# Swapping side chains on a minibinder for the ferric uptake regulation protein

The target is the ferric uptake regulation protein: MVSTDWKTDLRQRGYRLTPQRQLVLEAVDTLEHATPDDILAEVRKTASGVNISTVYRTLELLEELGLVSHAHLGHGAPTYHLADRHHHIHLVCRDCTTVIEADVSVAAEFTDKLRETFGFDTDMKHFAIFGRCADCSAKAEKAARAGKAAGSGGGGRDTGRSAPDDLKDSNTES

The starting binder is: SSEEKKRYAKKLGDKLRPIFDRTAERNGGKMTDEGFRQILKKVRRLVDDEVFDYVFDLLLELRRQQ

Folding the sequences together gives this model.
Amino acid sequence: MVSTDWKTDLRQRGYRLTPQRQLVLEAVDTLEHATPDDILAEVRKTASGVNISTVYRTLELLEELGLVSHAHLGHGAPTYHLADRHHHIHLVCRDCTTVIEADVSVAAEFTDKLRETFGFDTDMKHFAIFGRCADCSAKAEKAARAGKAAGSGGGGRDTGRSAPDDLKDSNTES
Amino acid sequence: SSEEKKRYAKKLGDKLRPIFDRTAERNGGKMTDEGFRQILKKVRRLVDDEVFDYVFDLLLELRRQQ
Repeated sequence: MVSTDWKTDLRQRGYRLTPQRQLVLEAVDTLEHATPDDILAEVRKTASGVNISTVYRTLELLEELGLVSHAHLGHGAPTYHLADRHHHIHLVCRDCTTVIEADVSVAAEFTDKLRETFGFDTDMKHFAIFGRCADCSAKAEKAARAGKAAGSGGGGRDTGRSAPDDLKDSNTES
Repeated sequence: SSEEKKRYAKKLGDKLRPIFDRTAERNGGKMTDEGFRQILKKVRRLVDDEVFDYVFDLLLELRRQQ
């Protein structure tokens, strides 16, 4: 968390944040994983005249100064969080949108293998993995079993009997 | 004046449109969030905050029309 130390750090570098820019930083701190729209709504609780463009240019400045970072945790706008010495991998559930923060050490063998095999240096600052959380996976398996066990009683849920090949065969037709 | 800055932002937006479209074409015909950020990052370095805000609105509308 970037607490009161950011003021001291910026002063040593010859910078001060305007009150409006400070509100943006505080909104990032408060909201965790906030989109620019989320940040705008939070800032407007105090400064009702702030526009979304102001949020975007302020976030770029704050990131340039090392106070915030962004990640792509979904299909829309990036989310922002305070810059952190501990880098995290964001595991994003496609079904319920729960975000699990895992320490980057969880992927150490994977990132080492990418480096060894391809010479690729993985950027963990902007790294998110999309999948299905344990709860949603359990719900999907439970529903599938209930549909098969119910026989005729499961009538409304026989739709979309998806063979895995159908999903593969639709590979990137967009 | 604000009117002069608005006119300048419009001219700049018109010059940026081909760059916007070309960037979108390289990413499957749709502007990515990272491509949008990169364009905005360059704009911020070229203009003051008021002109940036006008240009931002123009580029955002282009993105919505995709």

All structures and outcomes here are computed predictions, and none has been tested by experiment.

## The rim of the interface

With Arg45→Lys + Leu60→Arg, the binder is predicted to bind the target far more readily. On binder helix 2, Arg45 only grazes target Glu64, and Lys45 has no lasting contact in this model. On helix 3, Leu60 has no steady partner, while Arg60 brushes target Ile52. These contacts do not explain so large a gain, and neither swap can be credited alone. This design becomes the reference, the best so far, on which further swaps are made.

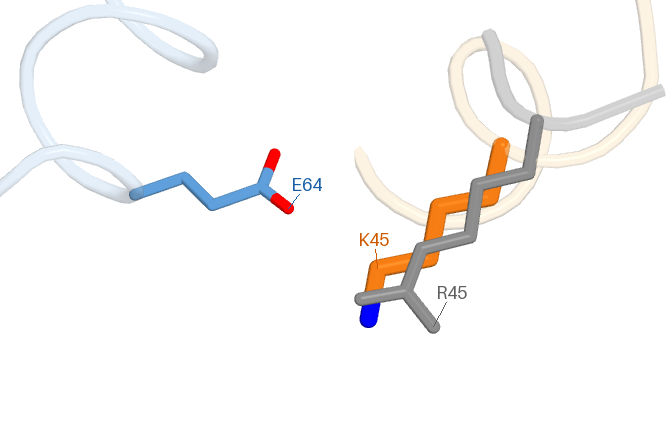
Arg45→Lys near target Glu64, with the old side chain in gray, the new one in orange and target residues in blue. Each close-up shows one of several predicted models, with close polar atoms joined by dashes; only those that persist from model to model count as bonds in the text.

## The face against target Ser53, Tyr56 and Arg57

Relative to the reference, Arg37→Ser + Leu40→Tyr + Phe52→Leu + Phe56→Val is predicted to strongly disfavor complex formation. In the reference, binder Arg37 forms salt bridges with target Glu60 and Glu63, while the other three residues cover target Ile52, Ser53, Tyr56 and Arg57. The new design cannot be placed reliably, perhaps because it gives up both charge pairing and broad aromatic surfaces. The swaps are dropped.

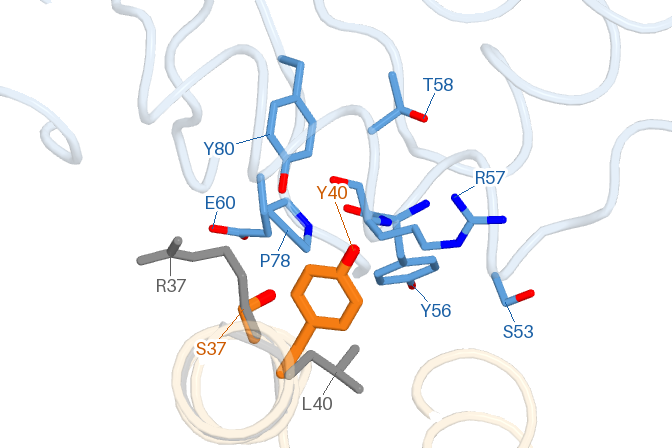
Arg37→Ser and Leu40→Tyr, overlaid on the reference pose near target Tyr56, Glu60 and Tyr80.

For Leu40→Ile + Asp53→Ser, the computed verdict is strongly destabilizing for binding. Binder Leu40 rests on target Tyr56, and binder Asp53 hydrogen-bonds to target Ser53 and pairs with target Arg57. Serine cannot supply that charge, and isoleucine branches closer to the backbone than leucine. Either could explain why no dependable pose emerges. The reference stands.

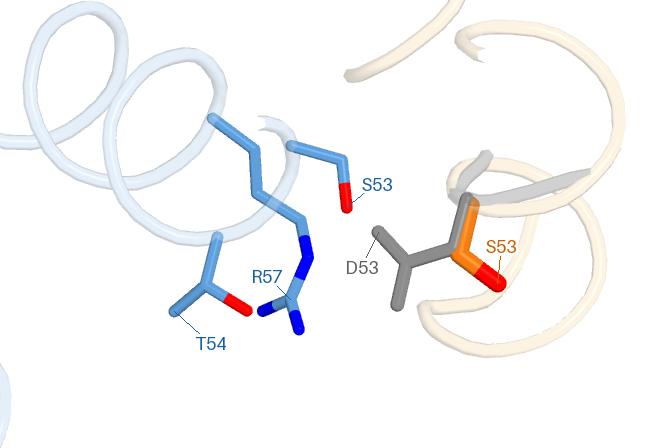
Asp53→Ser, overlaid on the reference pose beside target Ser53, Thr54 and Arg57.

Carrying Leu40→Tyr alone, the design is expected to be a much weaker binder than the reference. The tyrosine still meets target Tyr56 and also reaches Glu60, but the binder shifts. Its Phe36, Arg37 and Phe56 lose their packing against target Tyr56, His70 and Ile52, respectively. The larger ring seems to lever its neighbors out of place, so Leu40 stays.

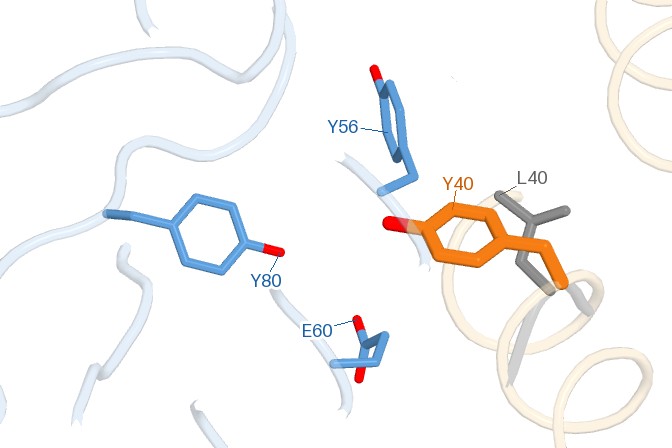
Leu40→Tyr near target Tyr56, Glu60 and Tyr80, with the old binder laid onto the new pose.

In the presence of Lys41→Arg + Asp49→Tyr + Phe52→Trp + Phe56→Trp, modelled binding appears greatly diminished. Binder Lys41 ordinarily lies against target Glu60, Asp49 forms a salt bridge with target Arg57, and both phenylalanines touch target Ser53. The design finds no convincing pose and is set aside. Losing the acid may matter, as may fitting tryptophans into spaces that held smaller rings.

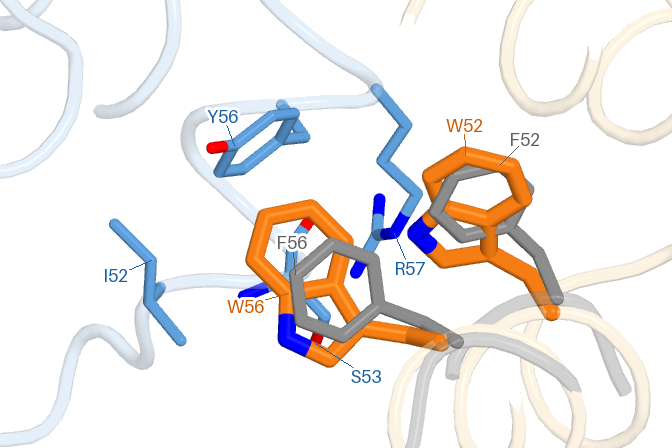
Phe52→Trp and Phe56→Trp, overlaid on the reference pose near target Ile52, Ser53, Tyr56 and Arg57.

As a variant of the reference, Arg37→Tyr + Asp53→Tyr is a far weaker predicted binder. Both swaps put a neutral ring where a charge was paired, Arg37 with target Glu60 and Glu63, and Asp53 with target Arg57. The loss of those salt bridges plausibly accounts for the uncertain placement of this design. Neither swap is kept.

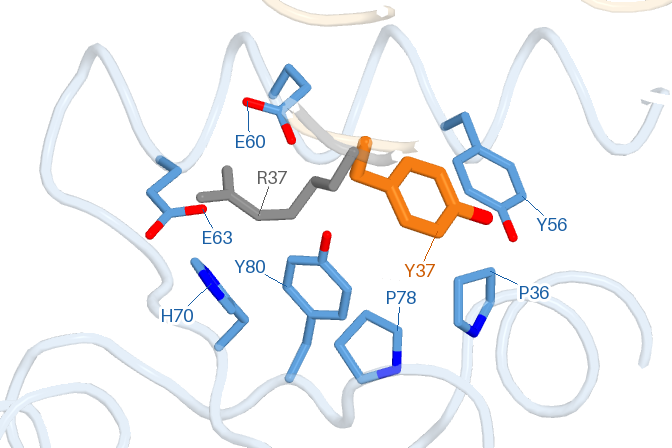
Arg37→Tyr, overlaid on the reference pose among target Glu60, Glu63 and His70.

With Asp33→Phe + Glu34→Tyr + Lys41→Gln + Asp53→Ser, the binder is predicted to bind much less readily. In the reference, binder Asp33 and Glu34 hydrogen-bond to a target loop, at the Ala77 backbone and at His72. Neutralizing them along with Lys41 and Asp53 alters polar contacts on both helices at once. No trustworthy pose remains to show which loss matters most, and the reference is unchanged.

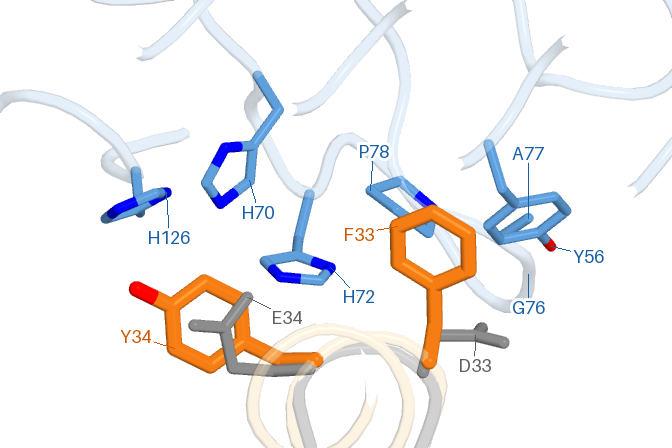
Asp33→Phe and Glu34→Tyr, overlaid on the reference pose by target His72, Gly76, Ala77 and Pro78.

Relative to the reference, Phe52→Tyr seems to favor complex formation in the model. This helix 3 position lies against target Ser53 and Arg57 both before and after the swap. Tyrosine keeps the ring and adds a hydroxyl, which may suit such polar neighbors, although no new hydrogen bond appears to explain the gain. This design becomes the reference.

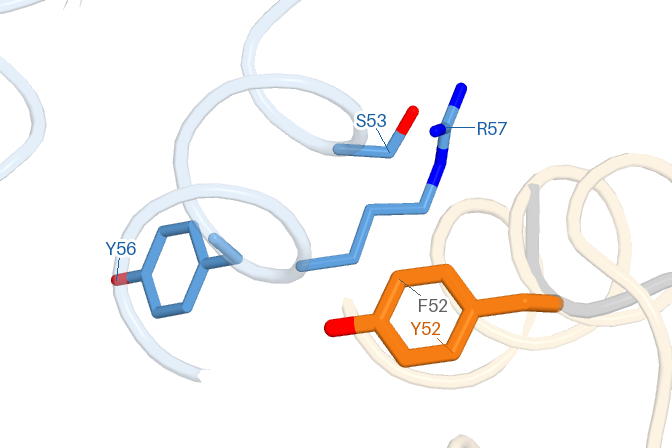
Phe52→Tyr beside target Ser53, Tyr56 and Arg57, with the old binder laid onto the new pose.

## Outlying positions and the target loop around His72

For Thr23→Val + Gln38→Met, the computed verdict is roughly neutral for binding. Position 23 is on binder helix 1 and position 38 on helix 2, and neither holds a contact with the target before or after. That fits the lack of a clear effect, and the swaps are not carried forward.

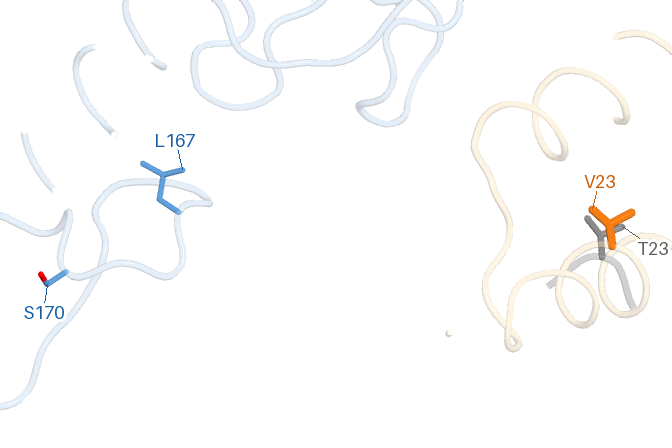
Thr23→Val, shown with target Leu167 and Ser170.

Carrying Glu34→Arg + Leu40→Tyr + Lys45→Ile + Asp49→Glu, the design is expected to bind far more weakly than the reference. It reverses the charge of a residue hydrogen-bonded to target His72, removes a positive charge near target Glu64, and lengthens the acid paired with target Arg21 and Arg57. It also includes Leu40→Tyr, already harmful alone, so the other swaps cannot be judged. Its pose is unresolved, and it is dropped.

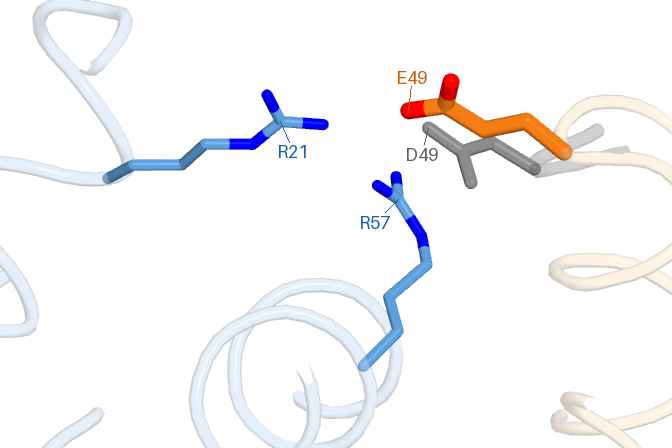
Asp49→Glu, overlaid on the reference pose near target Arg21 and Arg57.

In the presence of Tyr8→Glu + Thr23→Ile + Asp33→Ala + Arg37→Leu, predicted binding appears enhanced. Binder Arg37 had paired with target Glu60 and leaned on His70, whereas Leu37 nestles against target Tyr56, His70 and Pro78, rings that plausibly suit a nonpolar side chain. Binder Ala33 gives up the hydrogen bond to the target Ala77 backbone and only skims the loop. Positions 8 and 23, on helix 1, still have no steady contact.

Elsewhere, binder Glu34 gains a hydrogen bond to target His70 and binder Arg44 picks up a salt bridge with target Glu60, while binder Asp49 loses its link to target Arg21. Target Glu60 thus keeps a partner, which may make the arginine at 37 dispensable. No swap is isolated here, and all four pass into the new reference.

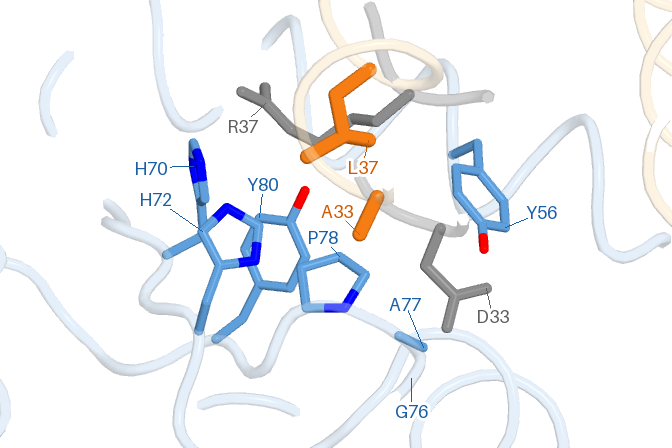
Arg37→Leu and Asp33→Ala near target Tyr56, His70, Ala77 and Pro78.

## The target's Arg57 patch and Gly76 loop

As a variant of the reference, Asp53→Tyr is a much weaker binder in the prediction. The small helix 3 acid hydrogen-bonds to target Ser53 and forms a salt bridge with target Arg57. A bulky, neutral tyrosine is unlikely to do both jobs, and this swap alone leaves the binder without a reliable pose. Asp53 is retained.

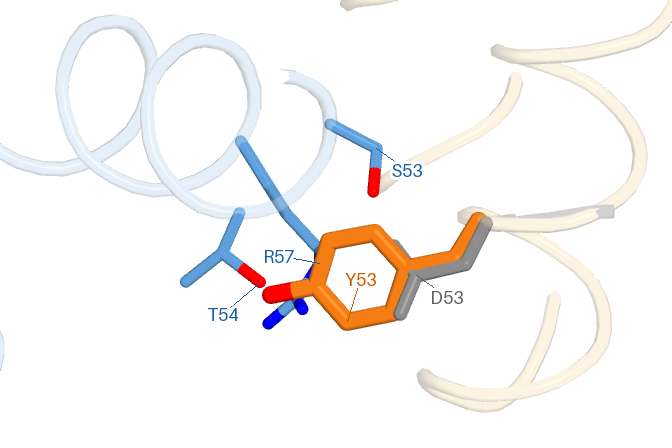
Asp53→Tyr, overlaid on the reference pose beside target Ser53, Thr54 and Arg57.

With Ala33→Arg, the binder is predicted to bind far less readily. Arginine presses on target Gly76 and Ala77, where alanine only skimmed the loop, but the pose moves. Binder Glu34 loses its hydrogen bond to target His72, and binder Phe36 and Leu37 come away from target Tyr56 and Pro78. As at position 40, a larger side chain seems to gain local contact at its neighbors' expense. Ala33 stays.

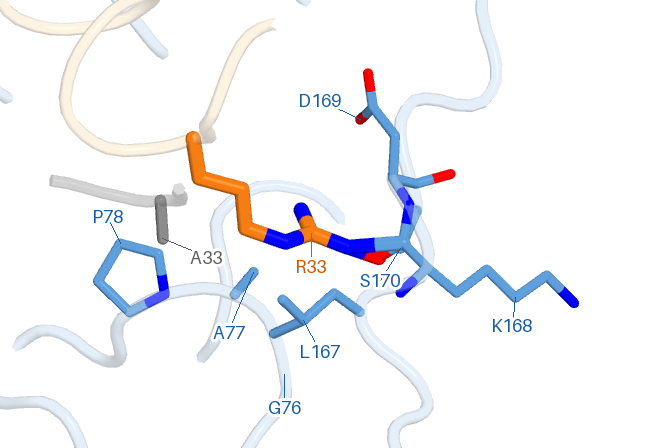
Ala33→Arg near target Gly76, Ala77 and Pro78.

Relative to the reference, Asp53→Met is modelled as strongly disfavoring complex formation. The binder adopts a different pose, with Met53 against target Arg16 and Thr18 instead of Ser53 and Arg57. Since a flexible neutral chain fails here as well as a ring, the carboxylate itself probably helps to position the binder. The swap is rejected.

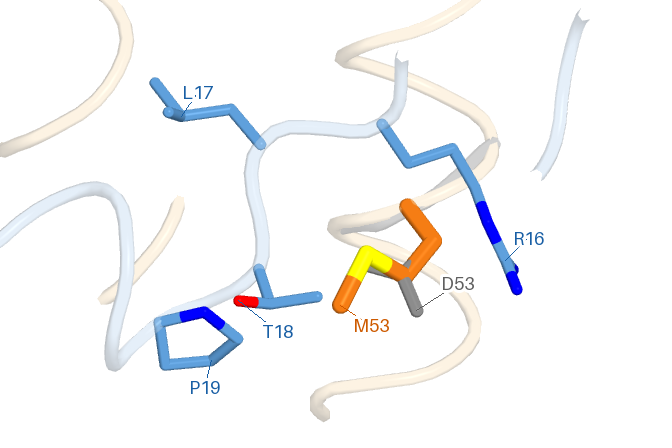
Asp53→Met near target Arg16 and Thr18, with the old binder laid onto the new pose.

## Along the target helix from Ile52 to Glu64

For Phe36→Ser + Arg44→Phe + Asp49→Asn + Tyr52→Val, the computed verdict is severely destabilizing for binding. In the reference, binder Arg44 lies along target Arg57, Glu60 and Leu61 and forms salt bridges with Glu60 and Glu64. The swaps remove its charge, the charge of Asp49, and the rings facing target Tyr56 and Ser53. Any of these losses could underlie the poorly defined pose, and the reference holds.

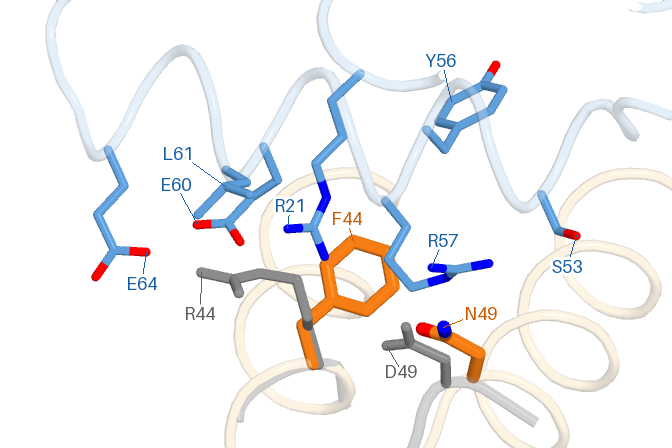
Arg44→Phe and Asp49→Asn, overlaid on the reference pose near target Arg57, Glu60 and Glu64.

Carrying only Lys41→His, the design is expected to be a far weaker binder. Lys41, on helix 2, rests against target Glu60, and with histidine the model cannot settle on a placement. A shorter, mostly neutral ring may complement this acidic patch poorly, though the modest original contact does not fully explain the size of the loss. Lys41 is kept.

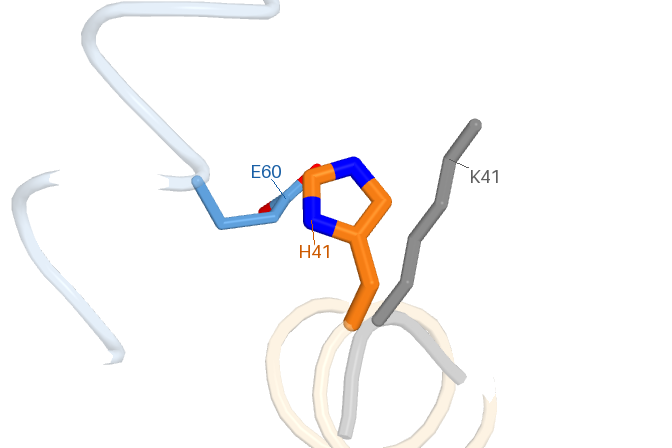
Lys41→His, overlaid on the reference pose next to target Glu60.

In the presence of Phe36→Tyr + Lys41→Ala + Tyr52→Gln + Phe56→Met, modelled binding appears sharply diminished. Helix 3 loses the rings that cover target Ile52, Ser53, Tyr56 and Arg57. Helix 2 loses the lysine beside target Glu60 and gains a hydroxyl on a ring that faced target Tyr56. Without a credible pose these effects cannot be separated, and the design is discarded.

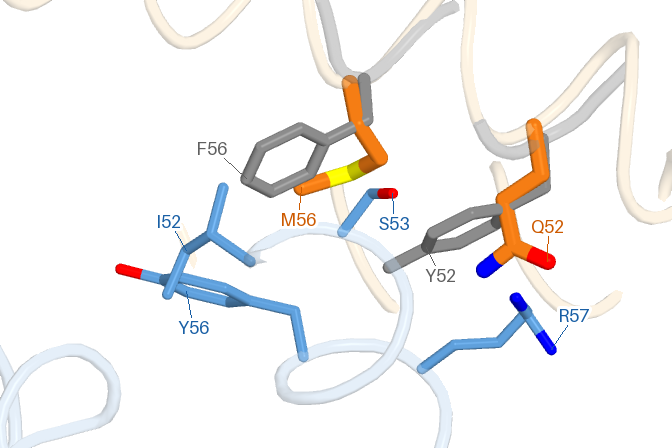
Tyr52→Gln and Phe56→Met, overlaid on the reference pose near target Ile52, Ser53, Tyr56 and Arg57.

As a variant of the reference, Leu40→Phe + Lys41→Arg is predicted to be a much weaker binder. Its placement is uncertain, although the swaps keep a nonpolar group for target Tyr56 and a positive charge for target Glu60. The earlier Leu40→Tyr result suggests that a ring crowds position 40, but the arginine may contribute too. Neither swap is adopted.

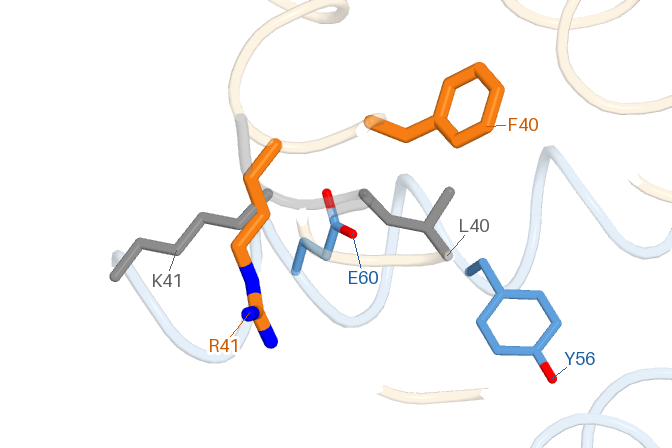
Leu40→Phe and Lys41→Arg, shown with target Tyr56 and Glu60.

With Glu34→Ser + Arg44→His + Tyr52→Ala + Asp53→Gln, the binder is expected to bind far less readily. The swaps shorten the side chain bonded to target His70 and His72, remove charged partners of target Arg57, Glu60 and Glu64, and strip a ring from target Ser53. No clear pose results. Losing Asp53 might be enough by itself, given the single swaps there, and the reference stays.

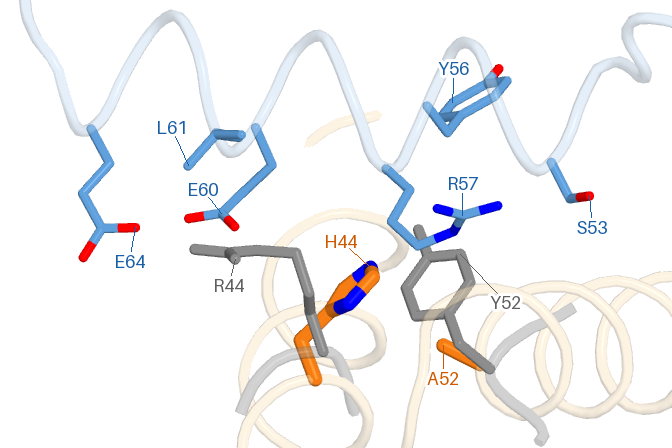
Arg44→His and Tyr52→Ala, overlaid on the reference pose near target Ser53, Arg57, Glu60 and Glu64.

## The whole interface

The best design carries Tyr8→Glu + Thr23→Ile + Asp33→Ala + Arg37→Leu + Arg45→Lys + Phe52→Tyr + Leu60→Arg. It is predicted to bind far better than the starting binder, through a confidently modelled interface.

Its sequence is: SSEEKKREAKKLGDKLRPIFDRIAERNGGKMTAEGFLQILKKVRKLVDDEVYDYVFDLLRELRRQQ

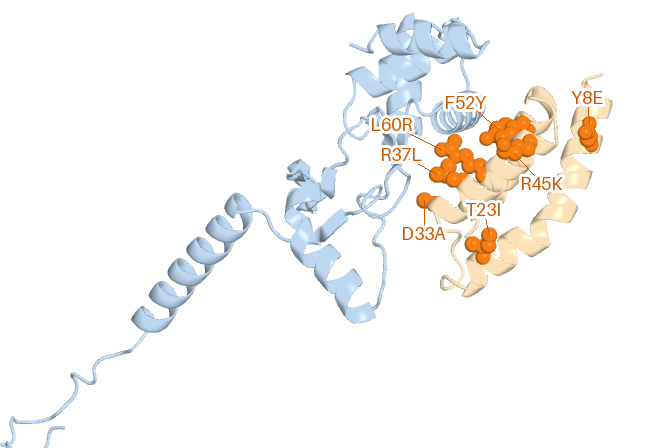
The final complex, with the target in pale blue, the binder in pale orange and side chains that differ from the start as orange spheres.

The predictions favor a snug nonpolar center around target Tyr56, supplied by binder Phe36, Leu37, Leu40 and Phe56. Beside it, binder position 52 lies over target Ser53 and Arg57, where tyrosine does better than phenylalanine.

Around that center they favor matched charges. On helix 3, Asp49 and Asp53 pair with target Arg57, and the evidence is firmest for Asp53. On helix 2, the long, positive Lys41, Arg44 and Lys45 face target Glu60 and Glu64, with Lys45 forming a salt bridge to Glu64 in the final model. Binder Glu34 adds hydrogen bonds to target His70 and His72.

Single swaps argue against tyrosine or methionine at binder position 53, histidine at 41, tyrosine at 40 and arginine at 33. Designs that replace several central rings together also fare badly, though always alongside other swaps. Above all, the predictions favor keeping partners for target Arg57 and Glu60, and avoiding added bulk that wins a local contact while displacing the rest of the interface.